# Side-chain swaps in a minibinder against a Cytophagales secretory protein

A phenylalanine near the end of the target chain stood out at the modelled site, with binder isoleucine, methionine, alanine and leucine side chains gathered around it. The target was a secretory protein from a Cytophagales bacterium, and the site was largely helical, mixing aromatic and charged residues. The starting design was a 67-residue minibinder with three helices.

Target sequence: MKIKIHSRSFDKEFRWALYAMVEFTLAKLVPSKRLRNNLEIDVHLKRHSHEGEAKLHEKADRYRPGKFRVIIDHHRLEKDTYGREKNATEWAHDVLRTLGHELVHVKQYITGELTWRKWTWREDSVTFSANVDGLYWKGLHYDVTDLREYFDLPYEIEAYGREKGLLLSFLAFWEGLIEEFGPVEKD

Starting binder sequence: MDLFSSGAQAESIRNMTPEEKVEALKRFYERMLEITGSEEAALQVLEIATILLGYFIEMLKEEEAAQ

Here is the predicted structure of the unmutated complex.
């Protein structure tokens, strides 16, 4: 697996944690070592229109994708629901949780559960097609223009349902790694 | 859980002998086995830990070369 962290303004330990989250999470979500070894994951921490996004790399094969961009807007994660500034640990946990959420979408693309395909529909047993691609979950087209149904989208239900467990599992792993390979000094 | 350090982890890892690394990996495996209750899960995370240590060592070498 090739991982690139586009966050050189952060210290090496945080960049290491981001790298570790990708490795750990995809090992859990994608059991096939052969599939994982062929992945390319670019992680960006930057301002964005959403808290997080996972998308195919522009050079990816959209039918057999192996190259992805994951974008996390770490600035949107700086405040809690009351508008208070998070401490550094809370912020870092929320960045990692959001990363775990987006990696579920990477898994959904890898397995073919989530795909970009030519948008088609049927009327009176006649099949029509648009000149643009649509988003499909398990072969069904989903129109995301109705925000009332956004959280009921089956691919979002999985990502939201898994993100906390992915974070907590990772933190247990990370604490063990730091404890056994670090000094006993704690800040 | 503290994700940020004073750089003490980097210095510790840089200075470990191969024997010290093997012993640390054994303790890590035993910890993961206790937490997960599964040899399969503990071996999987042990492999991941090995990959991550390799990545971190390469990152430290790149910083030394750049001075």

Every structure and every effect on binding described here was computed, not measured. Each trial made a swap in the reference, meaning the best design up to that point, and was compared with it. Swaps always refer to binder positions.

## Trial 1: Ile48Phe

When Ile48Phe was put into the binder, predicted affinity fell sharply. Ile48, in the third helix, had rested against target Phe24, Ala27 and Phe173. The phenylalanine no longer reached Phe24, and binder Met32 lost its contact with target Phe173. Both side chains are hydrophobic, so the branched isoleucine probably suited the shape of this patch better than a broad, flat ring.

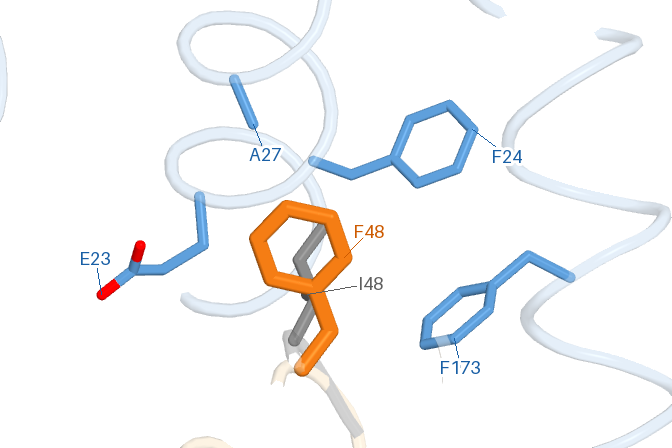
Ile48Phe beside target Glu23, Phe24, Ala27 and Phe173, with the old side chain gray, the new one orange and target residues blue. These views use one predicted model apiece and draw its polar contacts as dashes; the text goes by what most predictions agree on, which may be fewer bonds.

## Trial 2: Arg27Glu

The computed verdict on Arg27Glu was strongly detrimental. Arg27, in the second helix, had formed a salt bridge with target Glu180. The glutamate still lay against that residue, but now placed one negative charge beside another. Exchanging attraction for repulsion likely explained the loss, which a new contact between binder Met59 and target Trp16 did not offset.

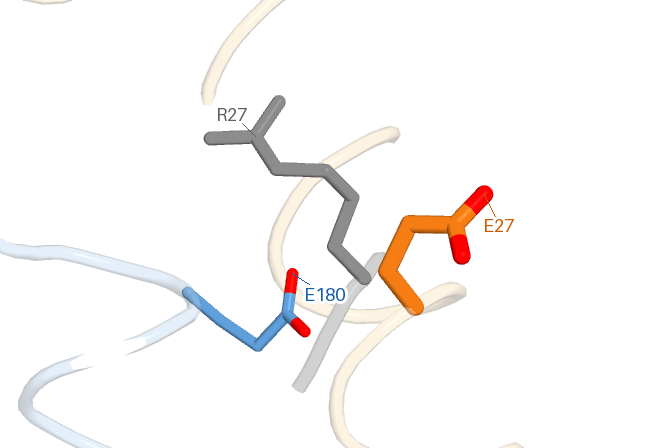
Arg27Glu shown with target Glu180.

## Trial 3: Met1Asn

With the reference as the baseline, Met1Asn raised predicted affinity. Met1, at the tip of the binder's opening loop, had leaned on target Glu175, whereas the smaller, polar asparagine only grazed target Thr89. Asparagine may suit an exposed chain end better, but the contacts did not explain the gain. The swap was carried forward into the new reference.

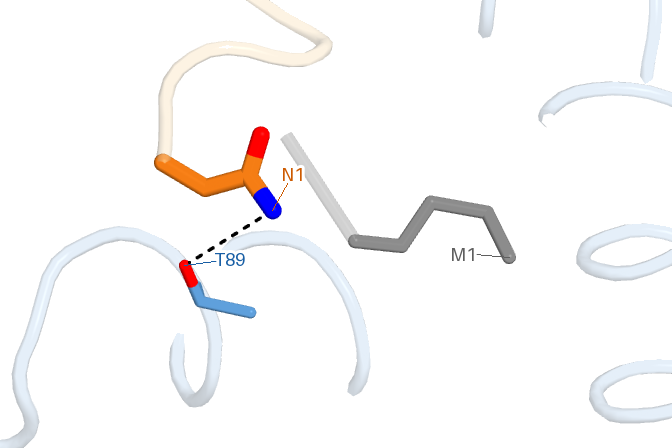
Met1Asn near target Thr89, with the old binder laid onto the new pose.

## Trial 4: Leu52Phe

The Leu52Phe variant's modelled grip on the target was much looser than before. Leu52, in the third helix, had nestled among target Tyr19, Ala20, Glu23 and Phe173. The variant could not be placed reliably on the target, leaving its contacts uncertain. A rigid ring may have been too bulky for the space that leucine occupied.

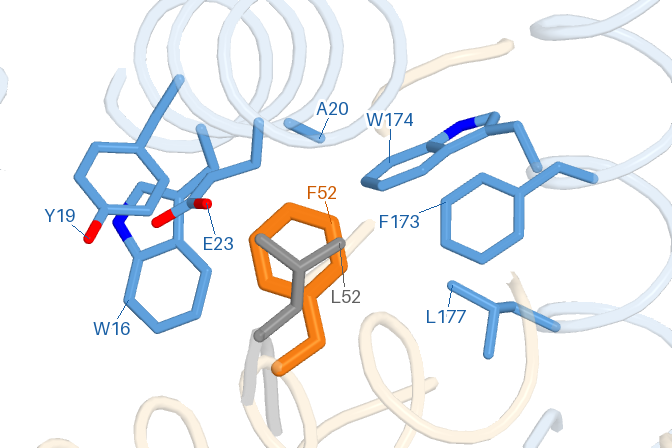
Leu52Phe with target Trp16, Tyr19, Ala20, Glu23, Phe173, Trp174 and Leu177.

## Trial 5: Phe28Trp

Introducing Phe28Trp caused a large drop in predicted affinity. Phe28, in the second helix, had lain along target Phe173, Gly176, Leu177 and Glu180, where the glycine's lack of a side chain could let a ring approach closely. No dependable arrangement emerged for the variant. The larger indole plausibly did not fit that surface.

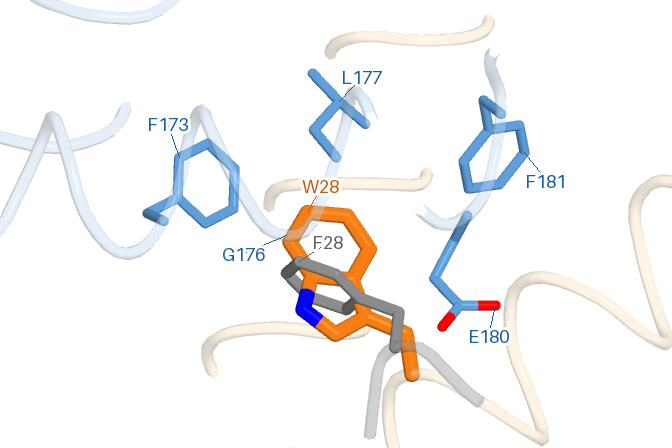
Phe28Trp with target Phe173, Gly176, Leu177, Glu180 and Phe181.

## Trial 6: Phe56Leu

Phe56Leu was judged highly detrimental to predicted binding. In the reference, this third-helix phenylalanine touched target Trp16 and Trp174, but leucine retained only Trp16. Binder Ser12 also lost its hydrogen bond to the backbone of target Gly182. Although binder Phe4 picked up a contact with Trp174, the result suggested that spanning the tryptophans from position 56 was valuable.

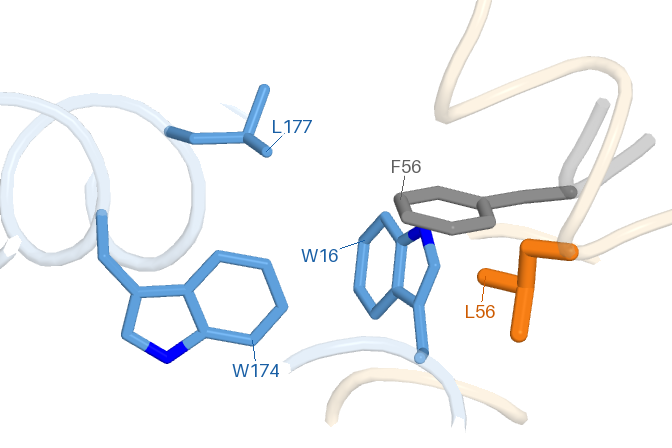
Phe56Leu with target Trp16, Trp174 and Leu177.

## Trial 7: Leu52Lys

Relative to the reference, Leu52Lys greatly lowered expected affinity. The leucine had sat against target Tyr19, Ala20, Glu23 and Phe173, while the variant's placement was too uncertain to assign contacts. Even with Glu23 nearby, burying a charge in mostly nonpolar surroundings was probably costly. Together with Leu52Phe, this pointed to a need for both hydrophobicity and a leucine-like shape.

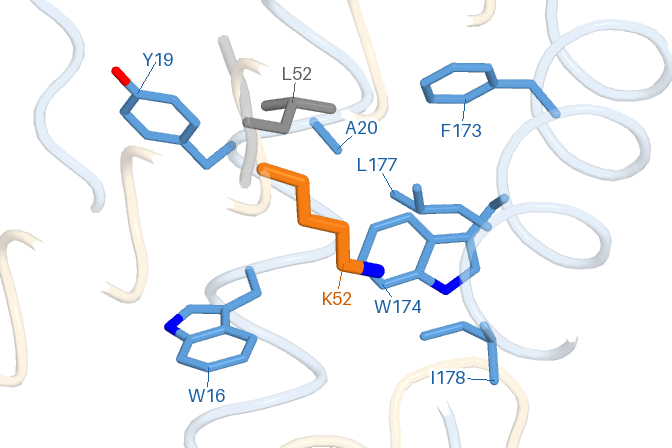
Leu52Lys laid onto the earlier design's pose, with target residues including Trp16, Tyr19, Ala20 and Phe173.

## Trial 8: Glu47Met

The Glu47Met variant was predicted to hold the target less tightly. Glu47, in the third helix, had made a salt bridge with target Lys33, and the neutral methionine found no lasting partner. Binder Ala8, Gln9 and Ala10 also lost contacts. The charge pair therefore appeared useful, and added hydrophobicity did not replace it.

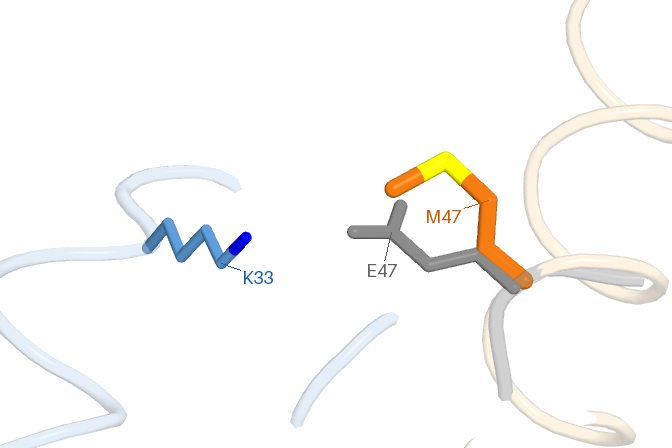
Glu47Met shown with target Lys33.

## Trial 9: Leu3Asn

With Leu3Asn in the binder, predicted affinity fell. Leu3, in the opening loop, had only brushed target Trp174, Glu175 and Ile178 in the reference. Asparagine settled against Ile178, and binder Phe4 gained contacts with target His93 and Trp174. These changes did not account for the decline, although a polar amide may be a poor neighbor for isoleucine.

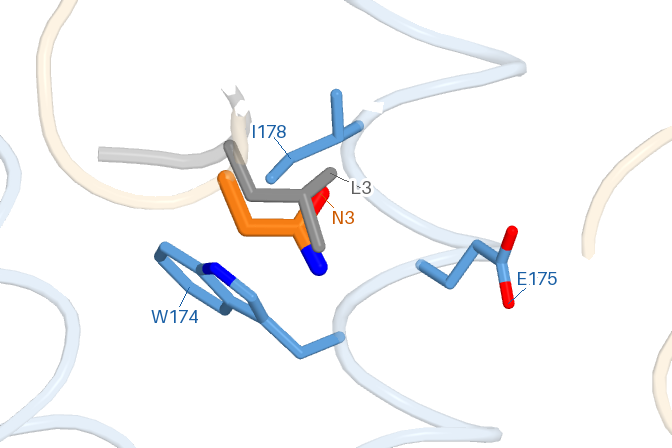
Leu3Asn with target Trp174, Glu175 and Ile178.

## Trial 10: Ile51Leu

The computed effect of Ile51Leu was detrimental. At this third-helix position, both isomers made only glancing contact with target Glu23, and the variant added a contact between binder Met59 and target Lys12. The interface offered no clear explanation for the loss.

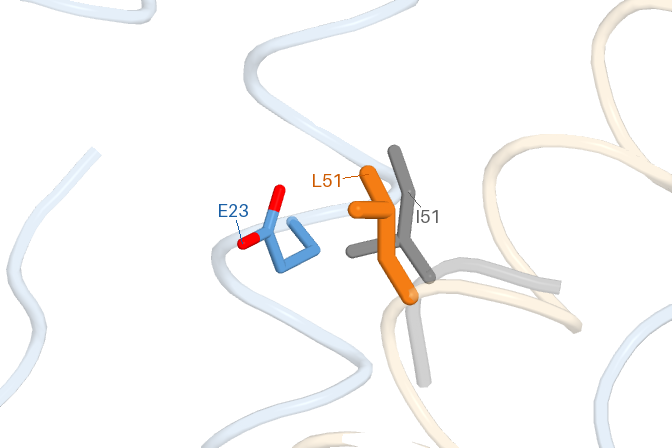
Ile51Leu shown with target Glu23.

## Trial 11: Gly7Tyr

Against the reference, Gly7Tyr lowered predicted affinity substantially. Gly7, in the loop just before the first helix, had used its backbone to hydrogen-bond with target Glu13. Tyrosine lost that bond and scarcely reached the glutamate. Among other rearrangements, binder Ala10 parted from target Trp16 and binder Phe56 from target Trp174. Glycine may have allowed a close approach or backbone turn that tyrosine could not.

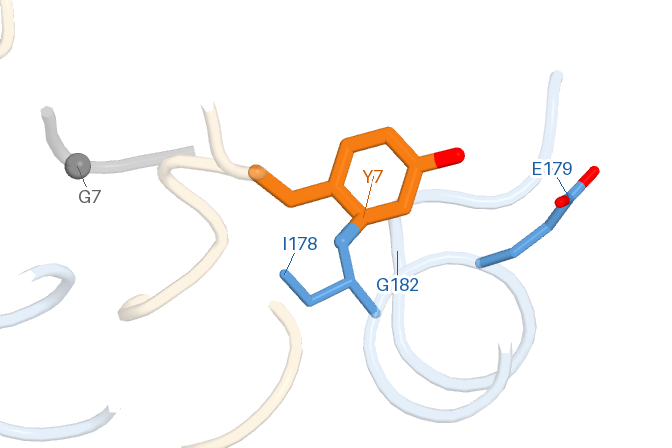
Gly7Tyr near target Ile178, Glu179 and Gly182, with the old binder laid onto the new pose.

## Trial 12: Leu53Phe

The modelled grip of the Leu53Phe variant was far weaker than that of the reference. Leu53, in the third helix, had touched target Phe181, and the ring additionally reached target Trp16 and Leu177. However, binder Ala8, Gln9 and Ala10 lost their respective contacts with target Pro183, Ile178 and Trp16. The added bulk seemingly gained local packing at the expense of the first helix.

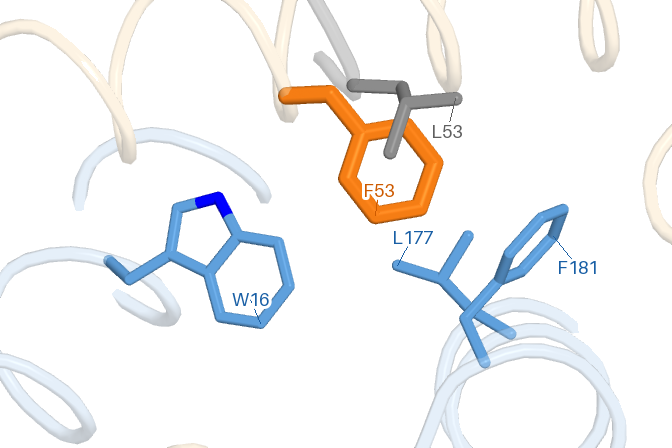
Leu53Phe with target Trp16, Leu177 and Phe181.

## Trial 13: Ala24Gln

When Ala24Gln was introduced, expected affinity declined. Ala24, in the second helix, had abutted target Phe181. Glutamine kept that contact and hydrogen-bonded to both the backbone and side chain of target Glu180, but binder Arg27 stopped packing against that glutamate. The new bonds may not have repaid the cost of crowding Arg27 and removing water from an amide.

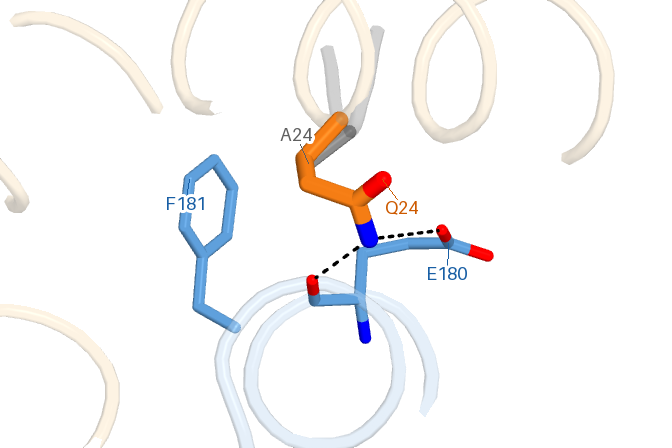
Ala24Gln with target Glu180 and Phe181.

## Trial 14: Phe28Tyr

The prediction for Phe28Tyr was strongly unfavorable. Tyrosine preserved the packing against target Phe173, Gly176, Leu177 and Glu180 and added a hydrogen bond to the Phe173 backbone. Contacts shifted elsewhere, with binder Ala10 and Leu60 leaving target Trp16 and binder Phe56 leaving target Trp174. Taken with Phe28Trp, this suggested little tolerance for a ring larger or more polar than that of phenylalanine.

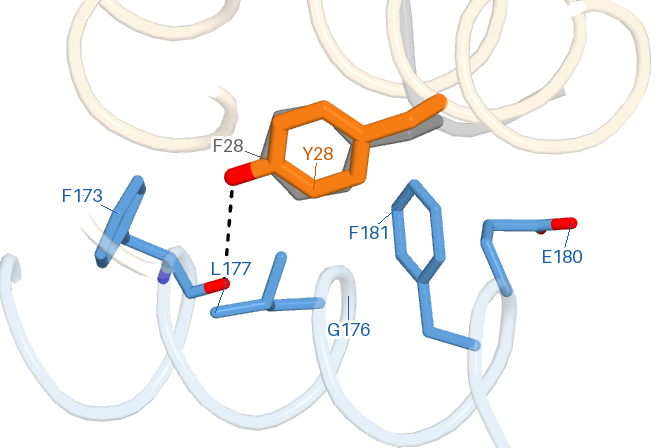
Phe28Tyr with target Phe173, Gly176, Leu177, Glu180 and Phe181.

## Trial 15: Gln9Met

Compared with the reference, Gln9Met raised predicted affinity. Gln9, in the first helix, had rested on target Ile178. Methionine kept that contact, extended to target Trp174, Leu177, Phe181 and Gly182, and hydrogen-bonded through its backbone to target Glu13. Binder Ala8 also gained a backbone bond to Glu13, while binder Phe4 met target His93 and Trp174. A flexible, nonpolar chain probably matched this hydrophobic patch better than an amide of similar length. The swap joined Met1Asn in the reference.

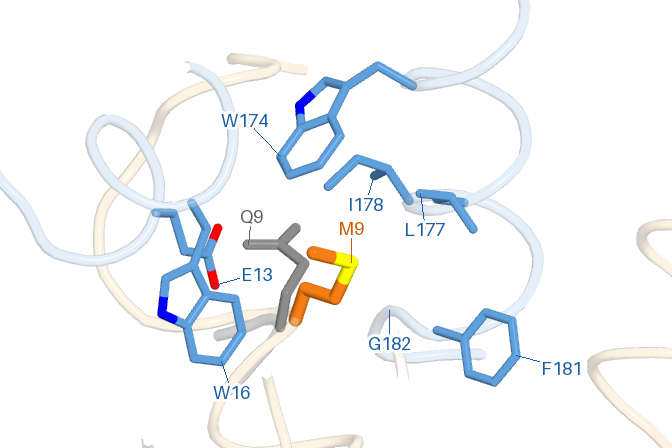
Gln9Met with target Glu13, Trp16, Trp174, Leu177, Ile178, Phe181 and Gly182.

## Trial 16: Phe56Val

The Phe56Val variant's predicted hold on the target was looser than before. Phenylalanine had spanned target Trp16 and Trp174, whereas the short valine reached only Trp16. Binder Leu52 gained a contact with Trp174, but binder Met9 lost target Leu177 and binder Ala49 lost target Phe173. Insufficient reach was again a likely cause, perhaps compounded by valine's low preference for helices.

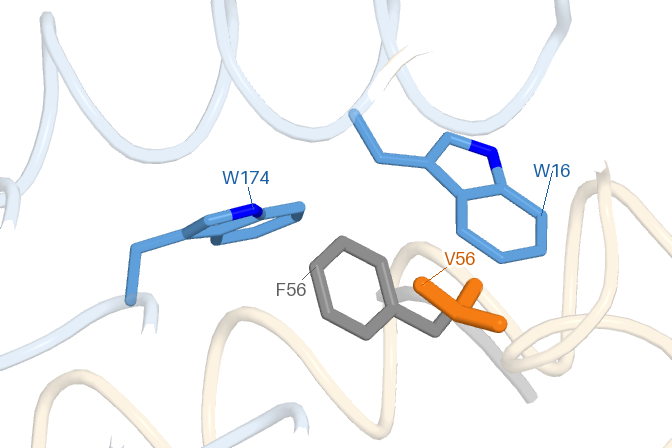
Phe56Val with target Trp16 and Trp174.

## Trial 17: Phe56Leu

When Phe56Leu was put into the reference that now carried Met9, predicted affinity fell. Leucine again kept target Trp16 and gave up target Trp174. Binder Ala10 and Leu60 lost their contacts with Trp16, although binder Leu52 gained some there. The decline was less severe than in trial 6, so the background may have softened the cost, but phenylalanine was favored in both settings.

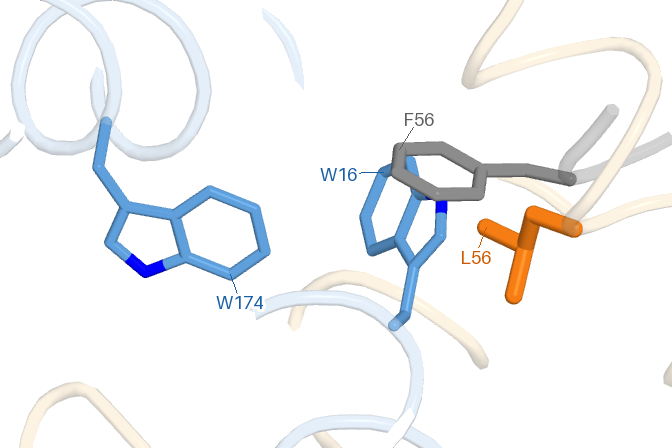
Phe56Leu with target Trp16 and Trp174.

## Met1Asn/Gln9Met

The best design overall carried Met1Asn/Gln9Met. It was predicted to bind far better than the starting design, and its interface was modelled with confidence.

Final binder sequence: NDLFSSGAMAESIRNMTPEEKVEALKRFYERMLEITGSEEAALQVLEIATILLGYFIEMLKEEEAAQ

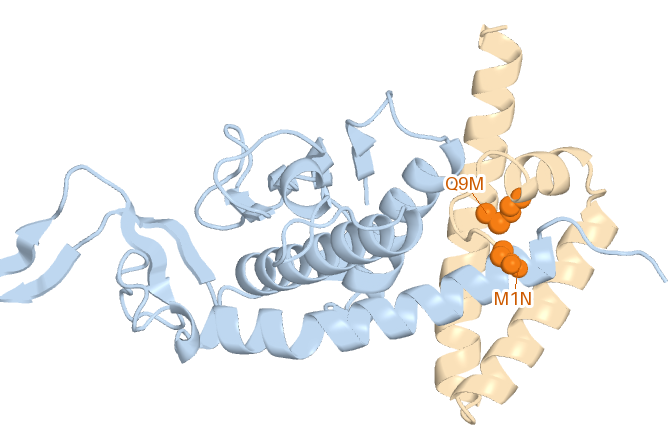
The whole final complex, with the target pale blue, the binder pale orange and the Met1Asn/Gln9Met side chains as orange spheres.

## What the predictions favored

The predictions favored closely fitted hydrophobic side chains across the target's aromatic surface. On the binder, these were a flexible methionine at position 9, phenylalanine at 28 over target Gly176, phenylalanine at 56 spanning target Trp16 and Trp174, and the aliphatic Ile48, Leu52 and Leu53. Binder Phe4 and Ser12 also contributed contacts, but neither was varied.

Around this core, the preferred design paired binder Arg27 with target Glu180 and binder Glu47 with target Lys33. It kept small residues at binder positions 7 and 24, with the backbone of residues 7 to 10 hydrogen-bonded to target Glu13. Binder Asn1, Leu3 and Ile51 were also preferred to the alternatives tried, for less evident reasons.

The predictions argued against enlarging side chains that already fitted, shortening binder Phe56, breaking either tested salt bridge, or placing a charge at position 52. Extra hydrogen bonds or local packing were not enough when contacts elsewhere gave way. The favored way to extend the interface was to set a nonpolar side chain, of about the same size as the polar one it replaced, against the target's hydrophobic patch around Trp174, Leu177, Ile178 and Phe181.